# Fitting a nanobody to a cupin surface

A surface that mixes oily and charged side chains poses a double problem: a binder must cover the nonpolar groups while leaving the polar ones either a partner or access to water. Our target, a bacterial cupin type-2 domain-containing protein, presents such a surface across its strands and loops.

Target sequence: MPTESTDDYDHLYVTEERRTLAEAPGLRVRILGLSQSQNVPWHTHSEITDTFFCMEGPMEIHMLEPKEAVLLQPGGSYSVEPQRPHFVQGETGGACRFMVVQGVGTYDYLPLKP

Starting nanobody: QVQLQESGGGLVQAGGSLRLSCAASERIDGVYYVGWFRQAPGREREFLAQIAGLSGKTYYAESVKDRTTISRDNAKNTVYLEMNNLNADDTGIYFCAAALPGARDRPEDYGYWGQGTQVTVSS

A model of the two together, with the target as the first chain:
């Protein structure tokens, strides 16, 4: 039977660093590093909340429903609720590094073209 | 959805300058990137410049960057394009366009377009 792994979606976008710090059923903690011009493309999650902690930045989180954009400095955090479209990059497409806590719920990554 | 309206086109003498305006129906200092493009007769739309909504950072096509400025007035929800030292090759329809982040210089990545304003450079 097919099993959905948290790694099933990693091929959908390119990162400079992608490191899983901890994982359990319904919860995953990762470090992502984005180089210049890399991003996490527009997507949603059906069940989980993404909680971002900026480690090196600044970083930007752009959201829809409603439209909202936030800039996080190192040490800042922000949570995106399930089903809310979002896009992540370093400030204006520059480099950034962040921790993301993903849960609680079944992980998916649902790309969209807004 | 954002609506865009260009103004400021017309007839300009060679060596002169243009200043175009793009009025937006929504905030331009948030999620939207706003770009300027132009289309000469018989040619594809050409990227000129882009301004990021959140940061205000600008990006220019290499071919025009030495004589072109994109700017904005957030209070008026208006983006501007200034271009100096015009020549006949600058004749065309100038469009402003808006996109969500991820777009840069490809017209197909922009989802919202103005009607365009004609600029004609006379010798």
């Amino acid at each position: 039977m097919p099993t959905e792994s948290t790694d099933d979606y990693d091929h959908l976008y390119v990162t400079e660093e992608r490191r899983t710090l901890a994982e359990a059923p319904g919860l995953r903690v990762r470090i992502l590093g984005l180089s210049q011009s890399q991003n996490v493309p527009w997507h949603t999650h059906s069940e989980i909340t993404d909680t971002f902690f900026c480690m090196e930045g600044p970083m930007e989180i752009h959201m829809l429903e409603p439209k909202e954009a936030v800039l996080l400095q190192p040490g800042g955090s922000y949570s995106v609720e399930p089903q809310r479209p979002h896009f992540v990059q370093g400030e204006t497409g520059g480099a950034c590094r962040f921790m993301v806590v993903q849960g609680v719920g079944t992980y998916d990554y649902l790309p969209l073209k807004p | 959805q954002v609506q865009l309206q260009e103004s400021g086109g017309g007839l300009v003498q060679a060596g002169g300058s243009l200043r175009l305006s793009c009025a937006a129906s929504e905030r331009i200092d948030g999620v939207y990137y706003v770009g300027w493009f132009r289309q000469a007769p018989g040619r594809e739309r050409e990227f000129l410049a882009q301004i990021a909504g959140l940061s205000g950072k600008t990006y220019y096509a290499e071919s025009v960057k030495d004589r072109t400025t994109i700017s904005r007035d957030n209070a008026k929800n208006t983006v501007y394009l200034e271009m100096n030292n015009l020549n006949a090759d600058d004749t065309g329809i100038y469009f402003c366009a808006a996109a969500l982040p991820g777009a840069r210089d490809r017209p197909e990545d922009y989802g919202y377009w103005g009607q365009g304003t004609q600029v004609t450079v006379s010798s």

Every structure here is computed, and each outcome reflects a prediction about the interface rather than a measurement of affinity. Residues are numbered sequentially along each chain, not by an antibody scheme. Each round mutates the current lead, the best design so far, beginning with the starting nanobody.

## Round 1: V31A/R104P

The V31A/R104P variant is likely to bind far less avidly than the current lead. In CDR1, V31 rests against target K67, E68 and A69, while R104 in CDR3 only grazes target T92. The variant has no reliably modelled pose. Losing two methyl groups from valine is a plausible cause, but proline may also distort CDR3.

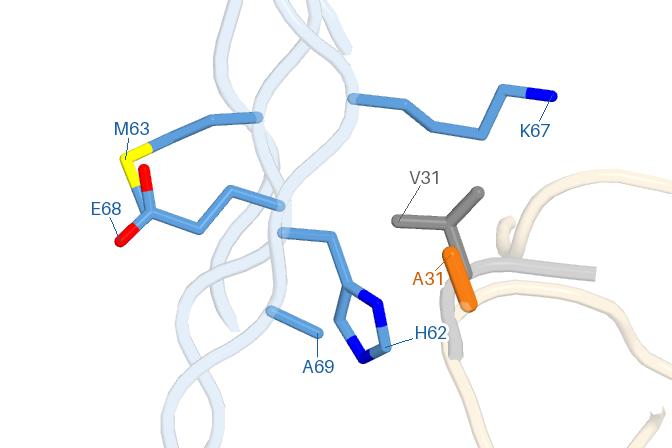
V31A, with the old side chain in gray, the new one in orange, and target residues including K67, E68 and A69 in blue. Each close-up shows one of several predicted models, with close polar atoms joined by dashes; the text counts only contacts that most of the models share.

## Round 2: S55T

The predicted effect of S55T on binding is favorable, and the variant becomes the current lead. S55 in CDR2 hardly reaches target E60 and T92, whereas threonine settles against that same T92. The added methyl group probably fills a small gap without sacrificing the hydroxyl.

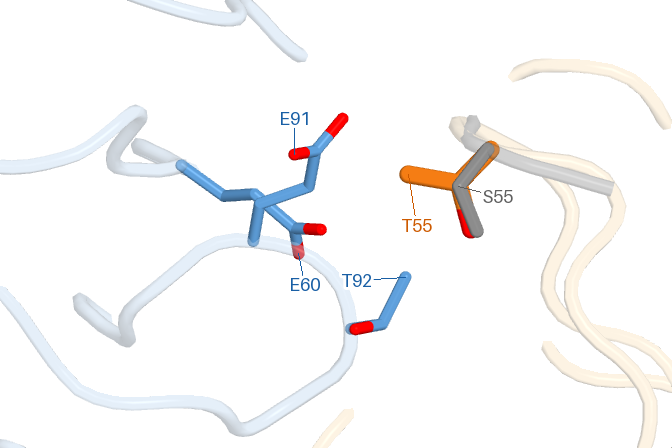
S55T beside target E60, E91 and T92.

## Round 3: L100A

Introduce L100A and what you get is a steep decline in predicted binding. L100 in CDR3 lies against target W42, L64 and P114, a nonpolar patch well suited to leucine. With alanine, no convincing complex emerges, presumably because a lone methyl group cannot cover that patch.

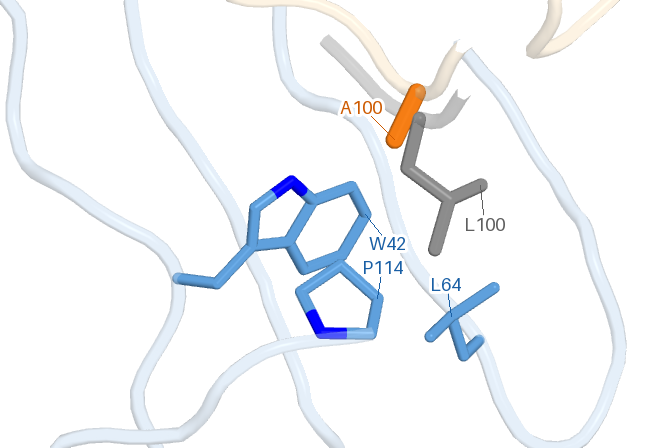
L100A beside target W42, L64 and P114.

## Round 4: P101L/G102D

If P101L/G102D is tested, it should come out ahead of the current lead, so both mutations carry forward. P101 makes a backbone hydrogen bond to target W42 and contacts target W42, H62 and F87, while G102 just brushes F87. Neither new residue holds a steady contact.

Instead, binder L100 now supplies a backbone hydrogen bond to target W42, and binder Y33 gains packing against target H62. The loop seems to readjust, but these contacts do not reveal which mutation helps.

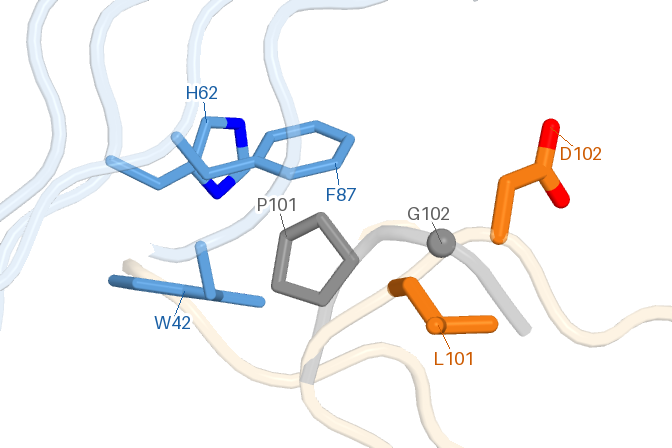
P101L/G102D beside target W42, H62 and F87.

## Round 5: V31K

The V31K variant is expected to bind much less tightly than the current lead. V31 now touches target H62 as well as K67, E68 and A69, and with lysine the nanobody cannot be placed confidently. A long, charged side chain probably fits poorly where compact valine sits, even with a glutamate nearby.

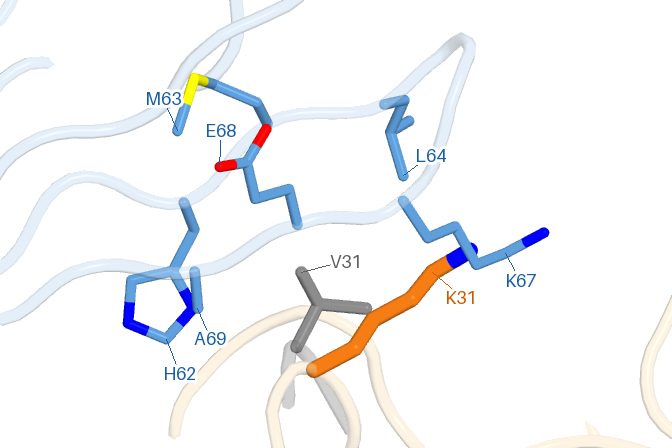
V31K laid onto the earlier design's pose, near target H62, K67, E68 and A69.

## Round 6: L54Y

The L54Y variant is predicted to bind far less avidly than the current lead. L54 in CDR2 lies on the target's strands, against E60, H62, A69 and V70. Tyrosine yields no dependable pose, which suggests that its large, flat ring cannot follow the contour that leucine fits.

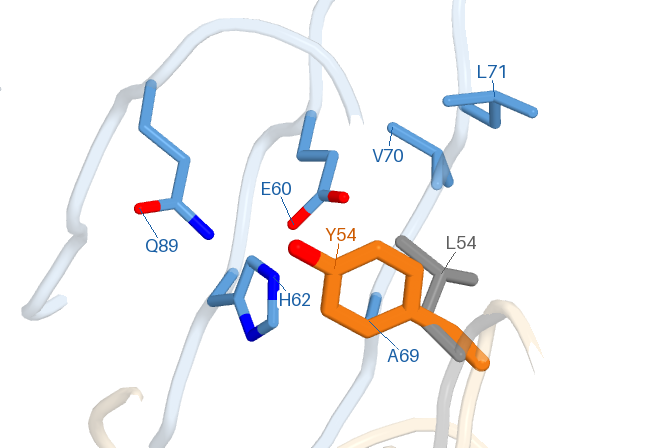
L54Y laid onto the earlier design's pose, near target E60, H62, A69 and V70.

## Round 7: L54P/K57N

The computed effect of L54P/K57N on binding is strongly detrimental. Both mutations alter CDR2 contacts, L54 on the target's strands and K57 against target T92, and the variant's placement is uncertain. Proline restricts the backbone and asparagine lacks lysine's reach, so either could be responsible.

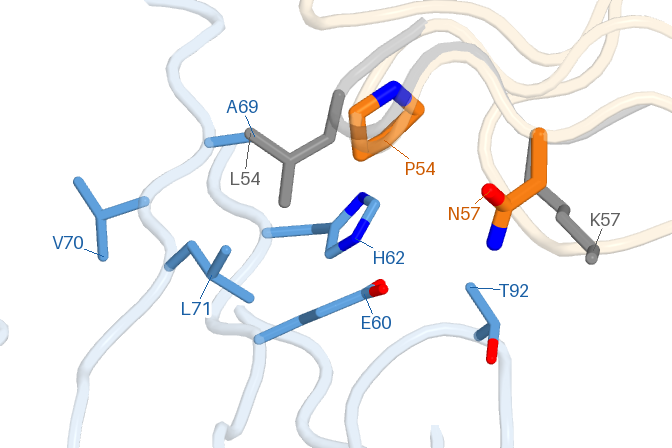
L54P/K57N laid onto the earlier design's pose, near target E60, H62, A69, V70 and T92.

## Round 8: V31L

Introduce V31L and predicted binding falls sharply. Valine's packing against target H62, K67, E68 and A69 gives way to an unresolved interface. Leucine is also nonpolar, but it is longer and branches farther from the backbone. Taken with V31K, this suggests that size and shape matter here, beyond hydrophobicity.

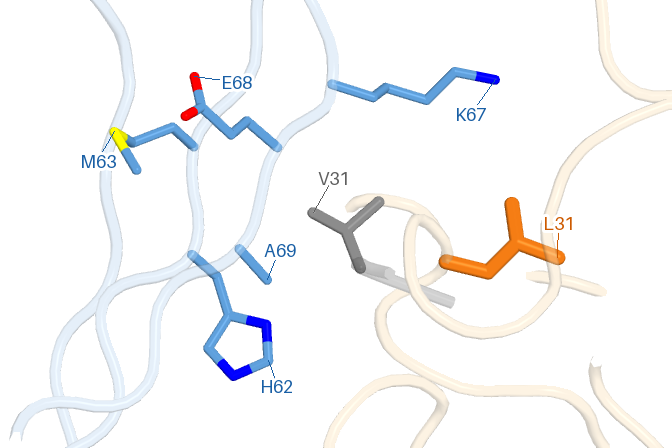
V31L beside target H62, K67, E68 and A69.

## Round 9: E26N/G30L

If E26N/G30L is tested, it should come out far behind the current lead. E26 in CDR1 forms a salt bridge with target K67, and G30 skims target A69. No trustworthy pose remains after the change. Asparagine removes the negative charge, while leucine adds bulk at a flexible glycine, and the two effects cannot be separated.

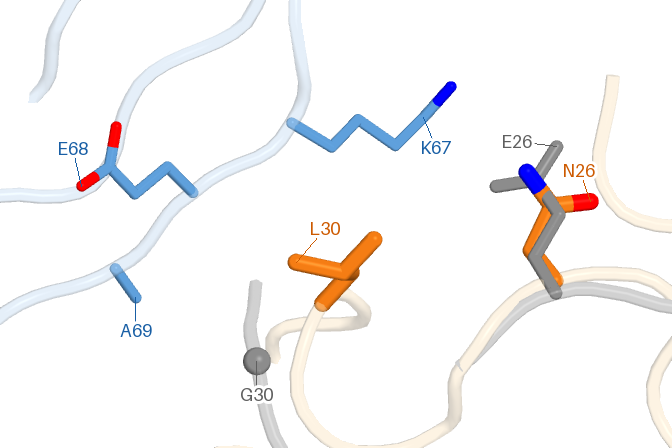
E26N/G30L laid onto the earlier design's pose, near target K67, E68 and A69.

## Round 10: G30R/Y33W

The G30R/Y33W variant is expected to bind much less tightly than the current lead. Where G30 grazes target A69, arginine makes only glancing contact with target H62 and A69. Tryptophan keeps Y33's packing on target H62 but loses its hydrogen bond to target Q89.

Elsewhere, binder T55 loses its packing on target T92, and binder R104 gains a hydrogen bond to that residue's backbone. The new bond apparently does not make up for the losses, though neither mutation can be blamed alone.

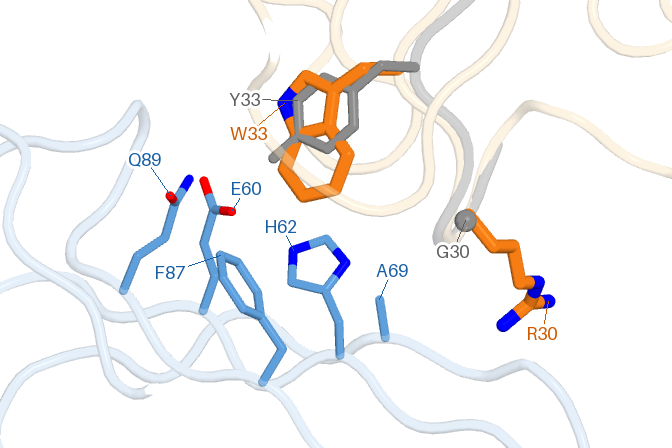
G30R/Y33W beside target H62, A69 and Q89.

## Round 11: R104Q

The R104Q variant is predicted to bind about as well as the current lead, which stays unchanged. Neither arginine nor glutamine keeps a lasting contact with the target, so the positive charge appears dispensable.

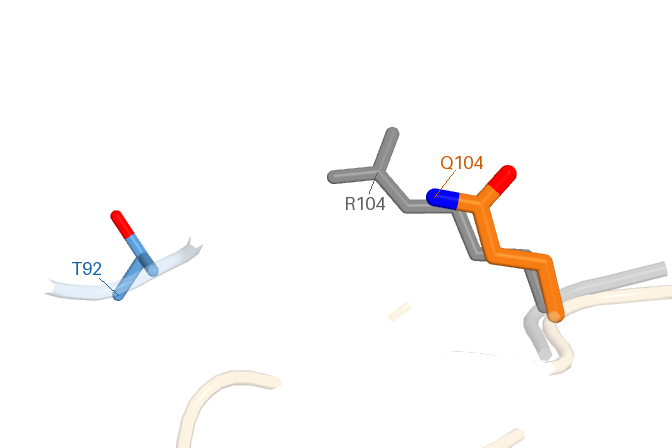
R104Q shown with target T92.

## Round 12: T55I

The modelled effect of T55I on binding is severely detrimental. T55 sits against target T92, whereas isoleucine leaves the complex poorly defined. Isoleucine keeps the branching but replaces the hydroxyl with an ethyl group. Since serine and threonine both support a pose, this position probably needs a small side chain, a hydroxyl, or both.

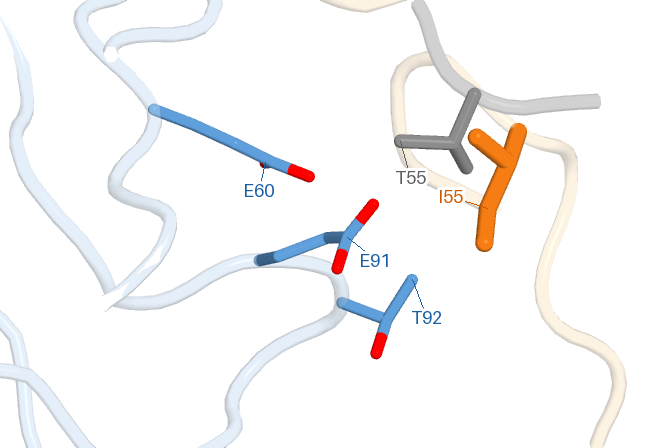
T55I beside target E60, E91 and T92.

## Round 13: V31L/Y32N

Introduce V31L/Y32N and you get a large drop in predicted binding. V31 and Y32 both lean on target K67, with valine also touching target H62, E68 and A69, and the variant finds no secure placement. V31L is already damaging by itself, so we learn little about asparagine at position 32.

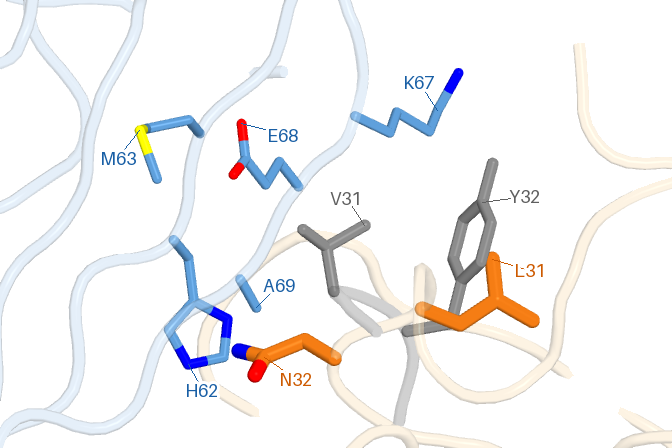
V31L/Y32N laid onto the earlier design's pose, near target H62, K67, E68 and A69.

## Round 14: E26D

If E26D is tested, it should trail the current lead by a wide margin. Aspartate keeps the charge that pairs E26 with target K67, yet no reliable pose results. It is one methylene shorter, so the salt bridge plausibly depends on reach as well as charge.

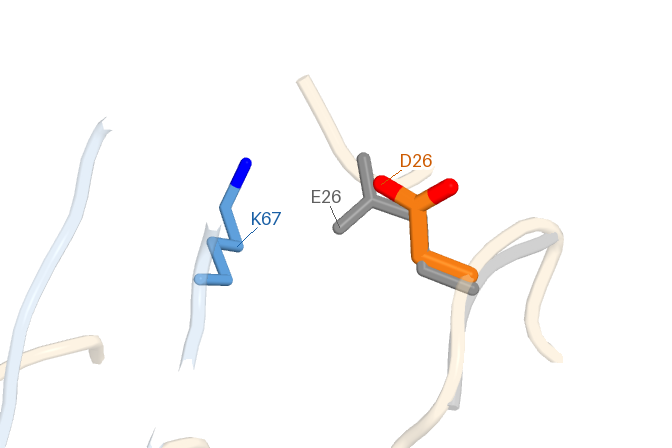
E26D laid onto the earlier design's pose, near target K67.

## Round 15: Y32F

The Y32F variant is expected to bind far less tightly than the current lead. Y32 lies against target K67, and although phenylalanine retains the ring, the binding geometry becomes uncertain. The hydroxyl seems to matter, but this packing contact does not explain why.

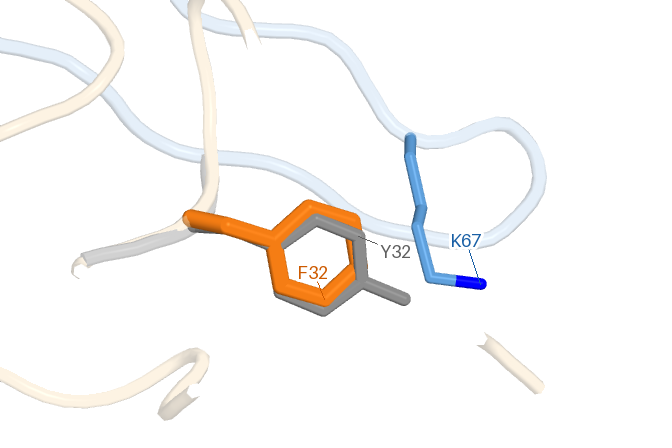
Y32F laid onto the earlier design's pose, near target K67.

## Round 16: Y33F/T55S

The Y33F/T55S variant is predicted to bind much less avidly than the current lead. Y33 touches target H62 and hydrogen bonds to target Q89, while T55 meets target T92. The variant has no clear pose. Phenylalanine lacks the hydroxyl for that bond, and serine undoes the gain of round 2, so both may contribute.

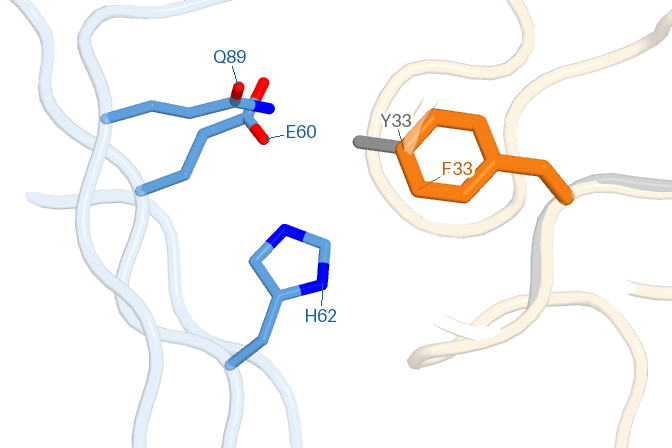
Y33F laid onto the earlier design's pose, near target E60, H62 and Q89.

## Round 17: L101P

The predicted effect of L101P on binding is favorable, and this reversion becomes the current lead. L101 has no persistent contact, whereas proline recovers the backbone hydrogen bond to target W42 and the packing on target H62 and F87. Binder D102 now hydrogen bonds to target N39 and also rests on F87. In exchange, the contacts gained by binder Y33 and L100 in round 4 disappear.

Proline's rigid ring may hold the loop so that aspartate reaches its partner. This design differs from the round 2 lead only by G102D, which isolates aspartate as a benefit when proline precedes it.

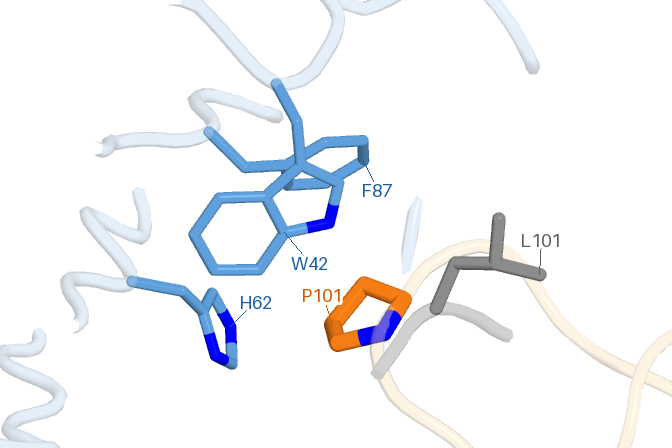
L101P beside target W42, H62 and F87.

## Round 18: L100V/P101L

Introduce L100V/P101L and the result is a large loss of predicted binding. Valine keeps leucine's contacts with target W42 and P114 but misses L64, and L101 trades proline's contacts for one with target P114.

The changes spread across the interface. Binder E26 loses its salt bridge to target K67, binder D102 its bond to target N39, and binder V31 its contact with target E68, although binder V31 and Y33 both gain target H62. Round 17 already favors proline at 101, and the shorter side chain at 100 may add to the cost.

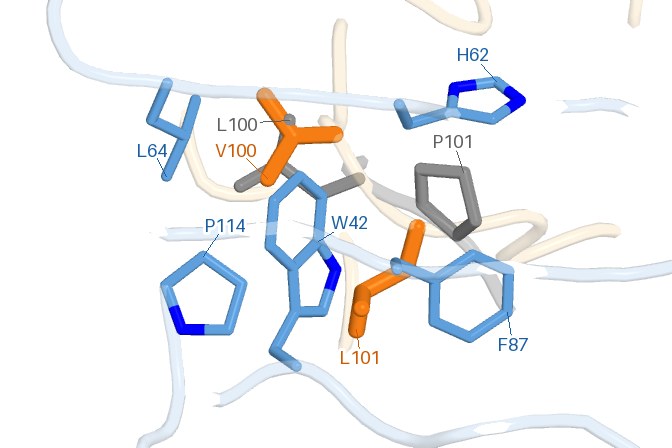
L100V/P101L beside target W42, H62, L64, F87 and P114.

## Round 19: L54F/T55D

If L54F/T55D is tested, it should finish far behind the current lead. L54 covers target E60, H62, A69 and V70, while T55 now only brushes target E60, E91 and T92. The variant cannot be positioned with confidence. Phenylalanine may be too bulky, as tyrosine seems to be, and aspartate may be repelled by the two target glutamates.

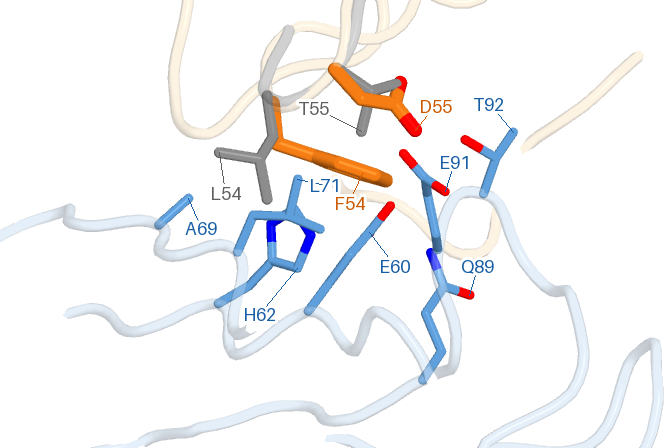
L54F/T55D laid onto the earlier design's pose, near target E60, H62, A69, E91 and T92.

## What this target asks of a binder

The best design is the round 17 lead, which carries S55T/G102D relative to the start. It is predicted to bind far better than the starting nanobody, and its interface is modelled with confidence.

Final sequence: QVQLQESGGGLVQAGGSLRLSCAASERIDGVYYVGWFRQAPGREREFLAQIAGLTGKTYYAESVKDRTTISRDNAKNTVYLEMNNLNADDTGIYFCAAALPDARDRPEDYGYWGQGTQVTVSS

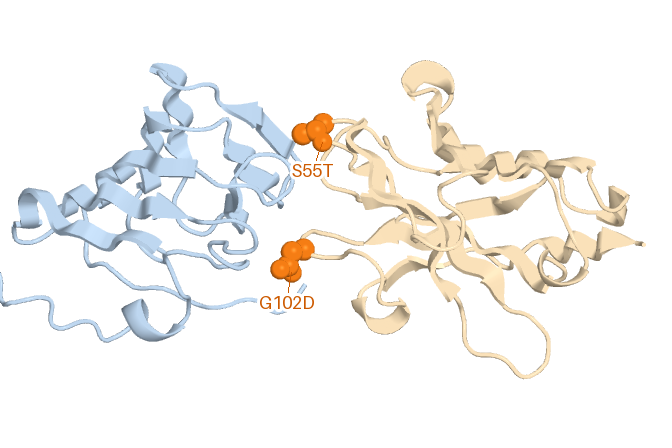
The final complex, with the target in pale blue, the binder in pale orange, and the side chains changed by S55T/G102D as orange spheres.

In CDR1, the predictions favor a long acidic side chain at 26 to reach target K67, compact valine at 31 against target K67 and E68, and tyrosines at 32 and 33, the first lying on target K67 and the second hydrogen bonding to target Q89.

In CDR2, they favor leucine at 54 on the target's strands and small, polar threonine at 55. Lysine at 57 contacts target T92, though it is never varied alone.

In CDR3, they favor leucine at 100 to span target W42, L64 and P114, proline at 101 to engage target W42, H62 and F87, and aspartate at 102 to bond with target N39. Binder position 104 accepts either arginine or glutamine.

The predictions argue against longer side chains at 31, aromatic rings at 54, a larger nonpolar group at 55, and shortening at 26 or 100. Even the conservative E26D, V31L and Y32F fare badly, so at these contacts the predictions favor preserving exact length, branching and polar groups.